The starting design is an antibody Fv set against the ribonuclease VapC from candidate division MSBL1. Its light chain lies along a short, partly basic stretch of the target, while its heavy chain meets several acidic side chains and the C-terminal tail.

Target: MVLVDTTFIIDVMKRVPEAIDKAEELERSSEETRIPTPVIFELCEGIERSDHPIEKWEKVMRVLASFLEAPLNSKHAREAGRKSGRLIREGKALDPINVLIGGMATAEGEFLVTRDGDFERIPGVKVEGY

Starting design: VH: QVQLQQSGADLVRPGASVKLSCTASGFTIIYYPIHWVKQRPEQGLEWIGRIRLKSGDIKYAPKFQDKATLTADTSSNTAYLQLSSLTSEDTAVYYCGRGLFPDSWGQGTTLTVSS VL: DIVMTQSQKLMSTSVGDRVSITCKASQIIDEVVAWYQQKPGQSPKPLIYLASERQTGVPDRFTGSGSGTDFTLTINNVQSDDLADYFCLQYYSYPYTFGAGTKLELK

The predicted pose of the binder on its target:
Amino acid sequence: MVLVDTTFIIDVMKRVPEAIDKAEELERSSEETRIPTPVIFELCEGIERSDHPIEKWEKVMRVLASFLEAPLNSKHAREAGRKSGRLIREGKALDPINVLIGGMATAEGEFLVTRDGDFERIPGVKVEGY
Amino acid sequence: QVQLQQSGADLVRPGASVKLSCTASGFTIIYYPIHWVKQRPEQGLEWIGRIRLKSGDIKYAPKFQDKATLTADTSSNTAYLQLSSLTSEDTAVYYCGRGLFPDSWGQGTTLTVSS
Amino acid sequence: DIVMTQSQKLMSTSVGDRVSITCKASQIIDEVVAWYQQKPGQSPKPLIYLASERQTGVPDRFTGSGSGTDFTLTINNVQSDDLADYFCLQYYSYPYTFGAGTKLELK
Repeated sequence: MVLVDTTFIIDVMKRVPEAIDKAEELERSSEETRIPTPVIFELCEGIERSDHPIEKWEKVMRVLASFLEAPLNSKHAREAGRKSGRLIREGKALDPINVLIGGMATAEGEFLVTRDGDFERIPGVKVEGY
Repeated sequence: QVQLQQSGADLVRPGASVKLSCTASGFTIIYYPIHWVKQRPEQGLEWIGRIRLKSGDIKYAPKFQDKATLTADTSSNTAYLQLSSLTSEDTAVYYCGRGLFPDSWGQGTTLTVSS
Repeated sequence: DIVMTQSQKLMSTSVGDRVSITCKASQIIDEVVAWYQQKPGQSPKPLIYLASERQTGVPDRFTGSGSGTDFTLTINNVQSDDLADYFCLQYYSYPYTFGAGTKLELK
């Protein structure tokens, strides 16, 4: 299983060539590609804050239909909470949603497809760029 | 933390070939596209191409297809730009960069082609 | 190849000013544009991607705008540290192409 983050979904929606090439690579792979439910939260929040949410909803729903979901569970929340607490104590706090996504990736031992450099600051997260 | 360390300045003769290196630390090059960019004062920045080692997919700008060869070595975490049949027009600074639009750049390698 | 035109090659400004640097694409490229800053002897540093999104660590006085063919990098409250060359990049289609650059200097 490979997880994808909000940045990858946005780049696919905007048809950025490197994101499309990565998506095709993942599709040819034997590994399942899934969207963490915290990513769905970020996408929905971003759309509702935008100037034209109805148009963006149609586009996002089309993209989300191409991917299976990975639900956040208690195991993921515990892993993310420990990582977040350590980062805060070290003065290196990150966005809580990113730490939840990173916690899911590490708890499942899975790669995260992203262009967001913050994930490399989360201990144990394996990042695959595009 | 993320760093791309490029090989030092090089002086070469016309007609030769050269292989410039770009060694990554803080990430594994198999999982990222690596771009190469040429910079000359009058020509500005020119995208040479990029390599995705995991998929084996390589893209070249048309003007560099017969000039440049992109390779990489996973064991040394190093990407390479080979330039062939060198002329004075190949005198430039060459950068490697990582990511979608390169978000992390090496320090550059100055190549001088002179007889 | 998509040509990215930065018609302003040199711009003079004062600390505290607002400066707008423009970039025009030879065809519609939606918002798939990045902006870079480059100081002498240094490699390019990313500022903006997707026309308007700031790279991590870039001050919010840097803003990007535009879609289609016309793009603008705006620097509010110019600081002396902002004196550099600025390049646009399209990454909409291969090959990627850069603008020729705009140099920002003090009056």

Numbering runs sequentially along each chain. Heavy-chain R50, R52, K54 and R98 form salt bridges among the target's E18, D21, E128 and E120, and heavy-chain Y31, Y32 and P33 rest on the tail. The light chain touches the target's K14, V16, P17 and R115.

All structures and binding effects described here are inferred by computation, not observed. Each design is compared with the incumbent, the best one so far.

## Design 1: light-chain Y92->L

Light-chain Y92, in CDR-L3, only grazes the target's P17. Y92->L presumably leaves binding on par with the incumbent, which stays. The leucine brushes the target's K14, R15 and P17, so neither side chain seems to contribute much.

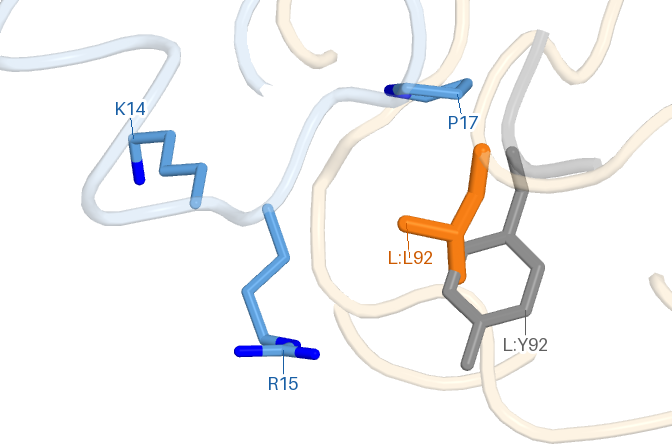
Light-chain Y92->L near the target's K14, R15 and P17, with the old side chain gray, the new one orange and target residues blue. In every panel, a dashed line is a polar contact in that particular model; the text counts only contacts that most of the models share.

## Design 2: heavy-chain L100->E + light-chain Y49->F + Y94->S

Heavy-chain L100 packs against the target's V16, E18 and Y130. Light-chain Y49 hydrogen-bonds to the target's R115, and light-chain Y94 leans on P17 while bonding to E18 and D21. The combination probably makes no real difference to binding and is dropped.

Heavy-chain E100 keeps the packing and pairs with the target's R115, though it lies near the acidic D11, and heavy-chain K59 gains a salt bridge to D21. Light-chain F49 loses the hydrogen bond, and S94 loses contact. Gains and losses may cancel.

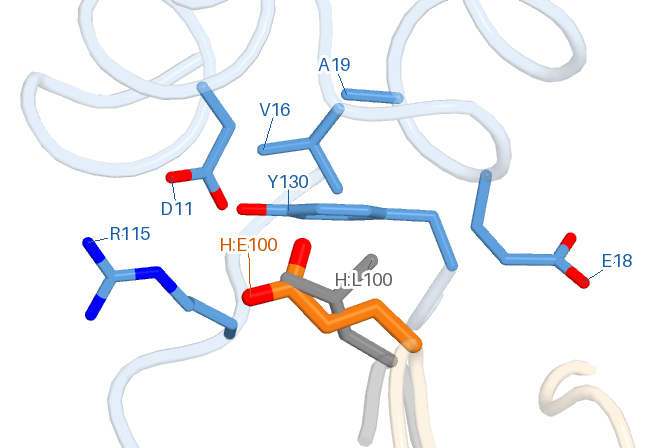
Heavy-chain L100->E among the target's D11, V16, E18, R115 and Y130.

## Design 3: heavy-chain R98->K

Heavy-chain R98, in CDR-H3, forms a salt bridge with the target's E120. The R98->K variant is thought to be less able to bind, so arginine stays. Lysine keeps the charge but makes no lasting contact, suggesting that the bridge needs arginine's reach and broad guanidinium group.

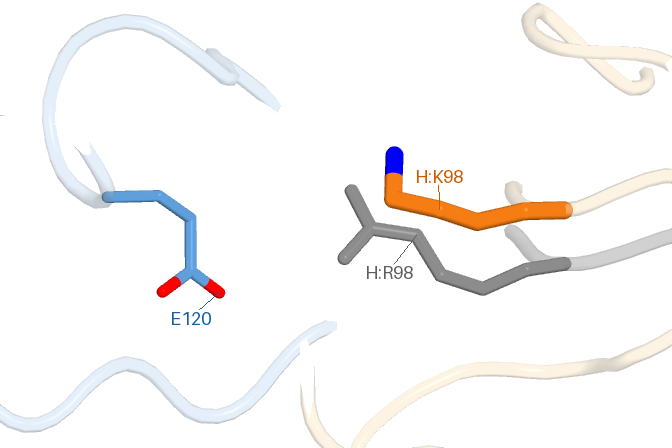
Heavy-chain R98->K beside the target's E120.

## Design 4: light-chain Y92->H

Here histidine replaces light-chain Y92, which lightly touches the target's P17. Binding probably persists unchanged, and the incumbent stands. Histidine makes the same glancing contact, again suggesting a tolerant position.

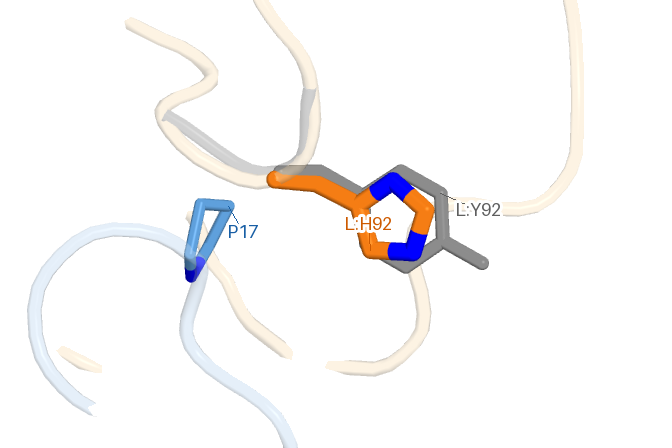
Light-chain Y92->H near the target's P17.

## Design 5: heavy-chain Y31->F

Heavy-chain Y31, in CDR-H1, lies against the target's F111 and E128, and its backbone hydrogen-bonds to that of G129. Y31->F presumably binds about as well as the incumbent and is not adopted. Phenylalanine preserves these contacts, so the hydroxyl appears dispensable.

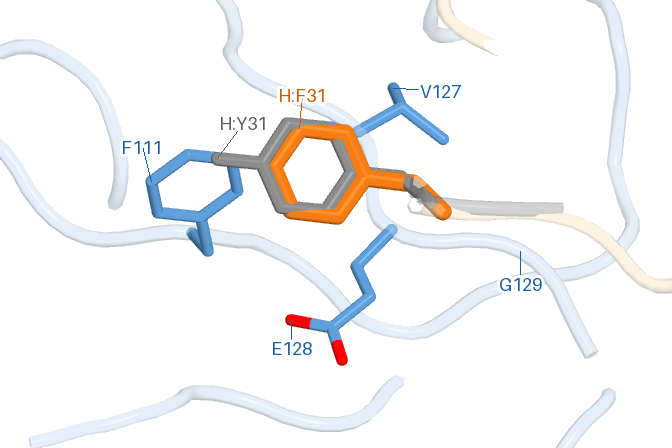
Heavy-chain Y31->F with the target's F111, V127, E128 and G129.

## Design 6: heavy-chain K54->N

Heavy-chain K54, in CDR-H2, rests on the target's E128 and forms a salt bridge with it. K54->N probably impairs binding, so lysine remains. Asparagine hydrogen-bonds to the target's E25 and E128, but neutral bonds seem a poor exchange for a charge pair.

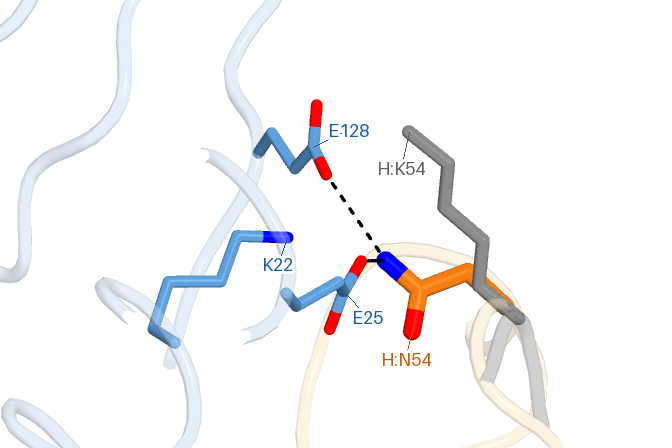
Heavy-chain K54->N near the target's K22, E25 and E128.

## Design 7: light-chain S93->Y

Light-chain S93, in CDR-L3, just reaches the target's P17. The S93->Y variant is expected to bind about as well, and the incumbent is kept. The ring also only skims P17. Neighbouring light-chain Y92 settles against the target's R15, to no apparent benefit.

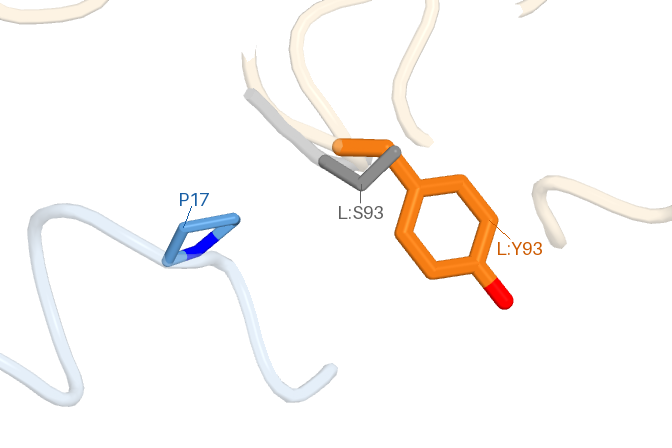
Light-chain S93->Y near the target's P17.

## Design 8: heavy-chain L100->K

Heavy-chain L100, in CDR-H3, sits against the target's V16, E18 and Y130. With L100->K, binding probably deteriorates, and leucine is retained. Lysine touches the target's E18, Y130 and R115 but leaves V16. Repulsion from R115 is a plausible cause, since glutamate paired with that residue in design 2.

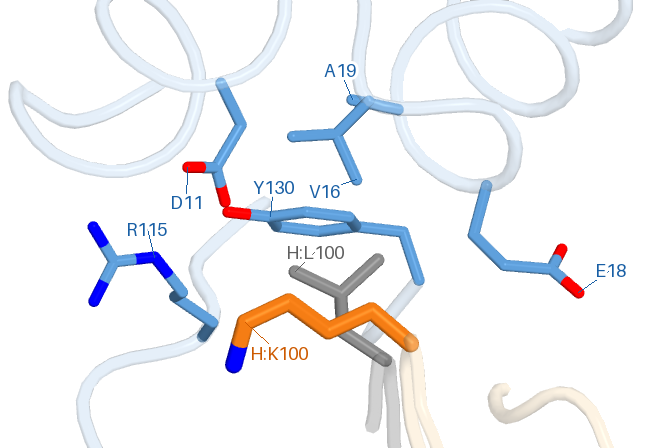
Heavy-chain L100->K among the target's D11, V16, E18, R115 and Y130.

## Design 9: light-chain V32->L

Light-chain V32, in CDR-L1, makes only faint contact with the target's K14 and V16. V32->L presumably makes the binder superior, and this design becomes the incumbent. Leucine packs properly against the target's V16, its extra carbon likely closing a small hydrophobic gap.

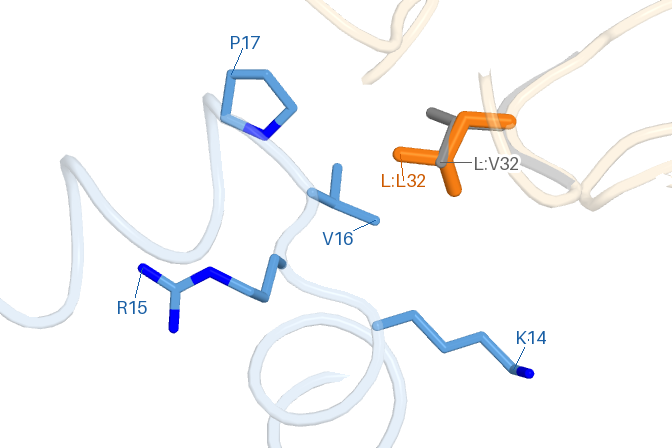
Light-chain V32->L with the target's K14, R15, V16 and P17.

## Design 10: heavy-chain K54->W

This mutation puts tryptophan in place of heavy-chain K54, the partner of the target's E128. K54->W probably impairs binding severely and is discarded. The ring loses E128 and merely brushes the target's E25. New links from heavy-chain R52 and S55 to E25 apparently cannot compensate. As with asparagine, the missing charge is a likely cause, and bulk may add to the cost.

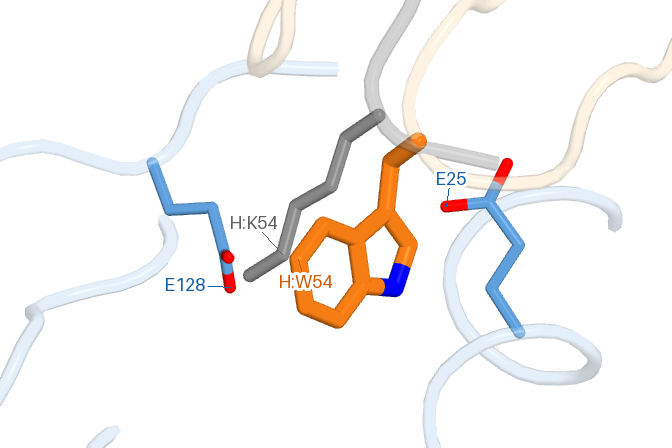
Heavy-chain K54->W near the target's E25 and E128.

## Design 11: heavy-chain Y31->F + D57->S + P102->L

Heavy-chain Y31 contacts the target's F111, E128 and G129, heavy-chain D57 lies near the like-charged D21, and heavy-chain P102 has no stable contact. This variant is thought to be less able to bind, so the incumbent holds.

Heavy-chain F31 keeps its contacts, while S57 and L102 make no lasting ones. Heavy-chain F101 now meets the target's R115 and light-chain Y94 packs against E18, but light-chain Y49 loses its hydrogen bond to R115. Y31->F was neutral alone, so suspicion falls on the other mutations. Removing proline might reshape CDR-H3, but neither is tested separately.

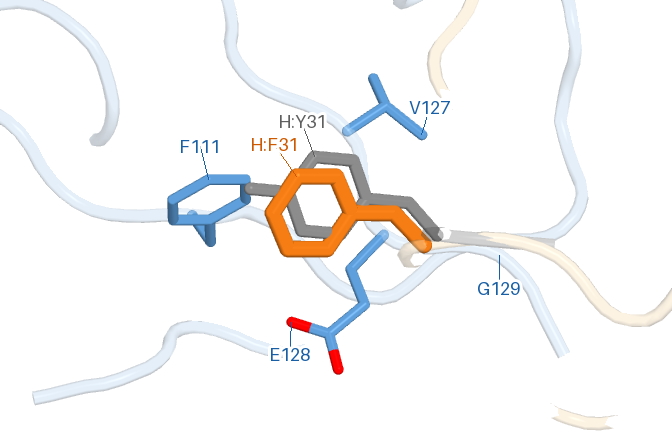
Heavy-chain Y31->F with the target's F111, V127, E128 and G129.

## Design 12: heavy-chain G99->R

Heavy-chain G99, in CDR-H3, scarcely touches the target's Y130. With G99->R, binding probably improves, giving a new incumbent.

Arginine hydrogen-bonds to the backbone of the target's R115. Heavy-chain Y32 gains packing on V127, light-chain Y96 bonds to E18, and heavy-chain R52 is no longer close in charge conflict with K22, although heavy-chain L100 leaves Y130. The benefit may come from this wider resettling as much as from the new bond.

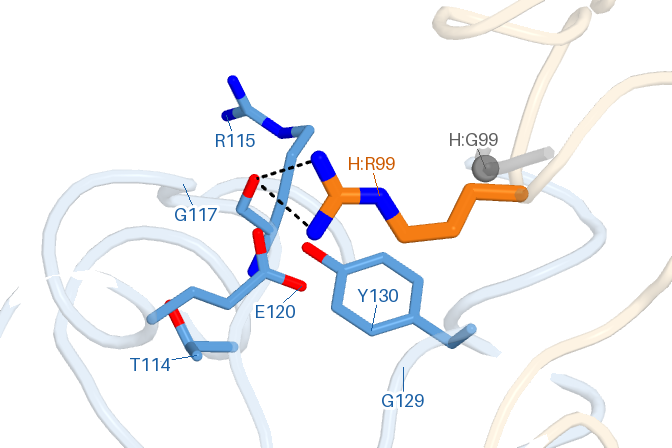
Heavy-chain G99->R among the target's T114, R115, E120, G129 and Y130.

## Design 13: heavy-chain R52->Y

In the incumbent, heavy-chain R52 of CDR-H2 forms salt bridges with the target's E18 and E25, bonds to the E18 backbone and lies against K22. R52->Y presumably makes the binder inferior and is set aside.

Tyrosine hydrogen-bonds to the target's K22 and the G129 backbone, and heavy-chain K54 and K59 pair with E25 and D21. However, both heavy-chain position 52 and light-chain Y96 lose their bonds to E18, which seems to matter more.

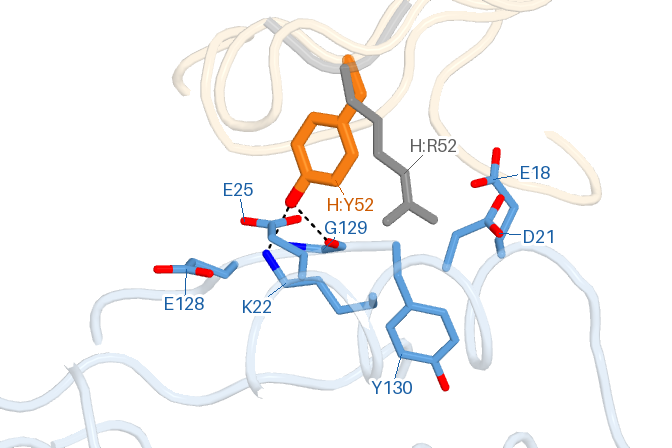
Heavy-chain R52->Y among the target's E18, D21, K22, E25 and G129.

## Design 14: heavy-chain R99->E + light-chain Y49->T + S93->N

Heavy-chain R99 bonds to the backbone of the target's R115, light-chain Y49 packs against and bonds to R115, and light-chain S93 grazes P17. Together the mutations probably improve binding, and all enter the incumbent.

Heavy-chain E99 only brushes the target's T114, G129 and Y130, light-chain T49 brushes R115, and light-chain N93 brushes P17. Heavy-chain R52 is again near the like-charged K22. These contacts do not explain the gain, and no single mutation can be credited.

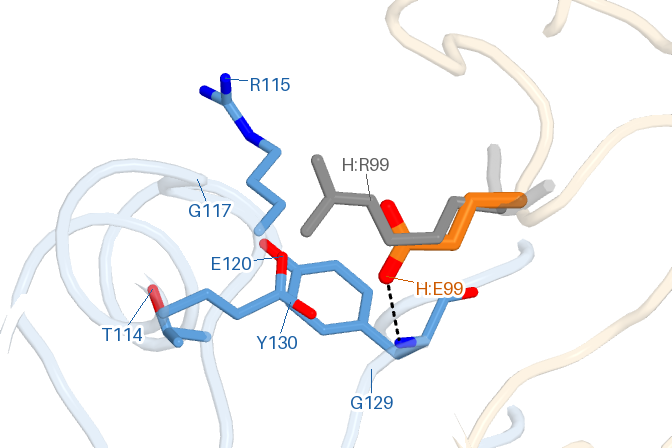
Heavy-chain R99->E among the target's T114, R115, E120, G129 and Y130.

## Design 15: heavy-chain K54->S + light-chain Y91->Q + Y92->D

Heavy-chain K54 pairs with the target's E128, light-chain Y91 packs against V16, and light-chain Y92 skims P17. This variant is thought to be far less able to bind and is not carried forward.

Heavy-chain S54 hydrogen-bonds to the target's K22 and E25, while light-chain Q91 and D92 hardly touch P17. Losing the E128 bridge fits the earlier K54 results, and losing the V16 packing may compound it, though their shares cannot be separated.

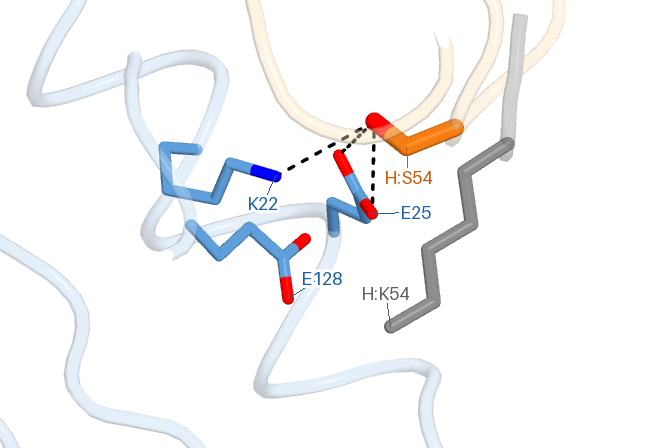
Heavy-chain K54->S near the target's K22, E25 and E128.

## The resulting binder

Design 14 is the best overall, carrying heavy-chain G99->E and light-chain V32->L + Y49->T + S93->N. It is predicted to bind far better than the start, with a confidently modelled interface in which light-chain E53 pairs with the target's R115.

Final design: VH: QVQLQQSGADLVRPGASVKLSCTASGFTIIYYPIHWVKQRPEQGLEWIGRIRLKSGDIKYAPKFQDKATLTADTSSNTAYLQLSSLTSEDTAVYYCGRELFPDSWGQGTTLTVSS VL: DIVMTQSQKLMSTSVGDRVSITCKASQIIDELVAWYQQKPGQSPKPLITLASERQTGVPDRFTGSGSGTDFTLTINNVQSDDLADYFCLQYYNYPYTFGAGTKLELK

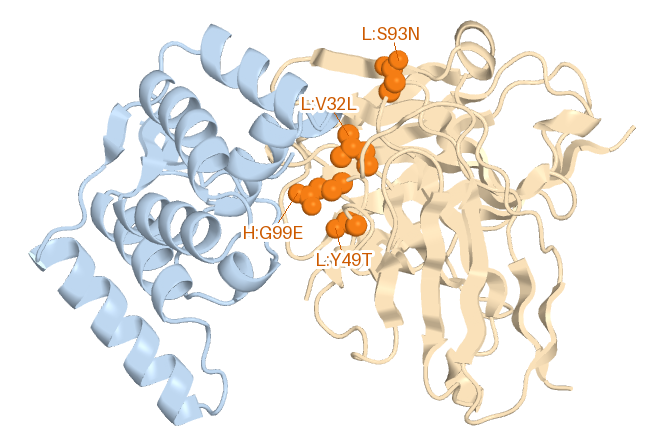
The final complex, with the target pale blue, the binder pale orange and side chains that differ from the start as orange spheres.

## What the target wants

The predictions favor positive side chains facing the target's acids: heavy-chain R52 at E18, K54 at E128 and R98 at E120. Heavy-chain R50 also pairs with E18 and D21, though it is never varied. The target's V16 suits hydrophobic packing from light-chain L32 and probably Y91, while heavy-chain position 31 accepts tyrosine or phenylalanine against F111.

The best models have a side chain larger than glycine at heavy-chain position 99, with no clear rule on charge. Light-chain positions 92 and 93 appear tolerant. The predictions argue against trading the heavy-chain salt bridges for neutral hydrogen bonds or aromatic bulk, shortening R98 to lysine, or placing lysine at heavy-chain position 100 beside the target's R115.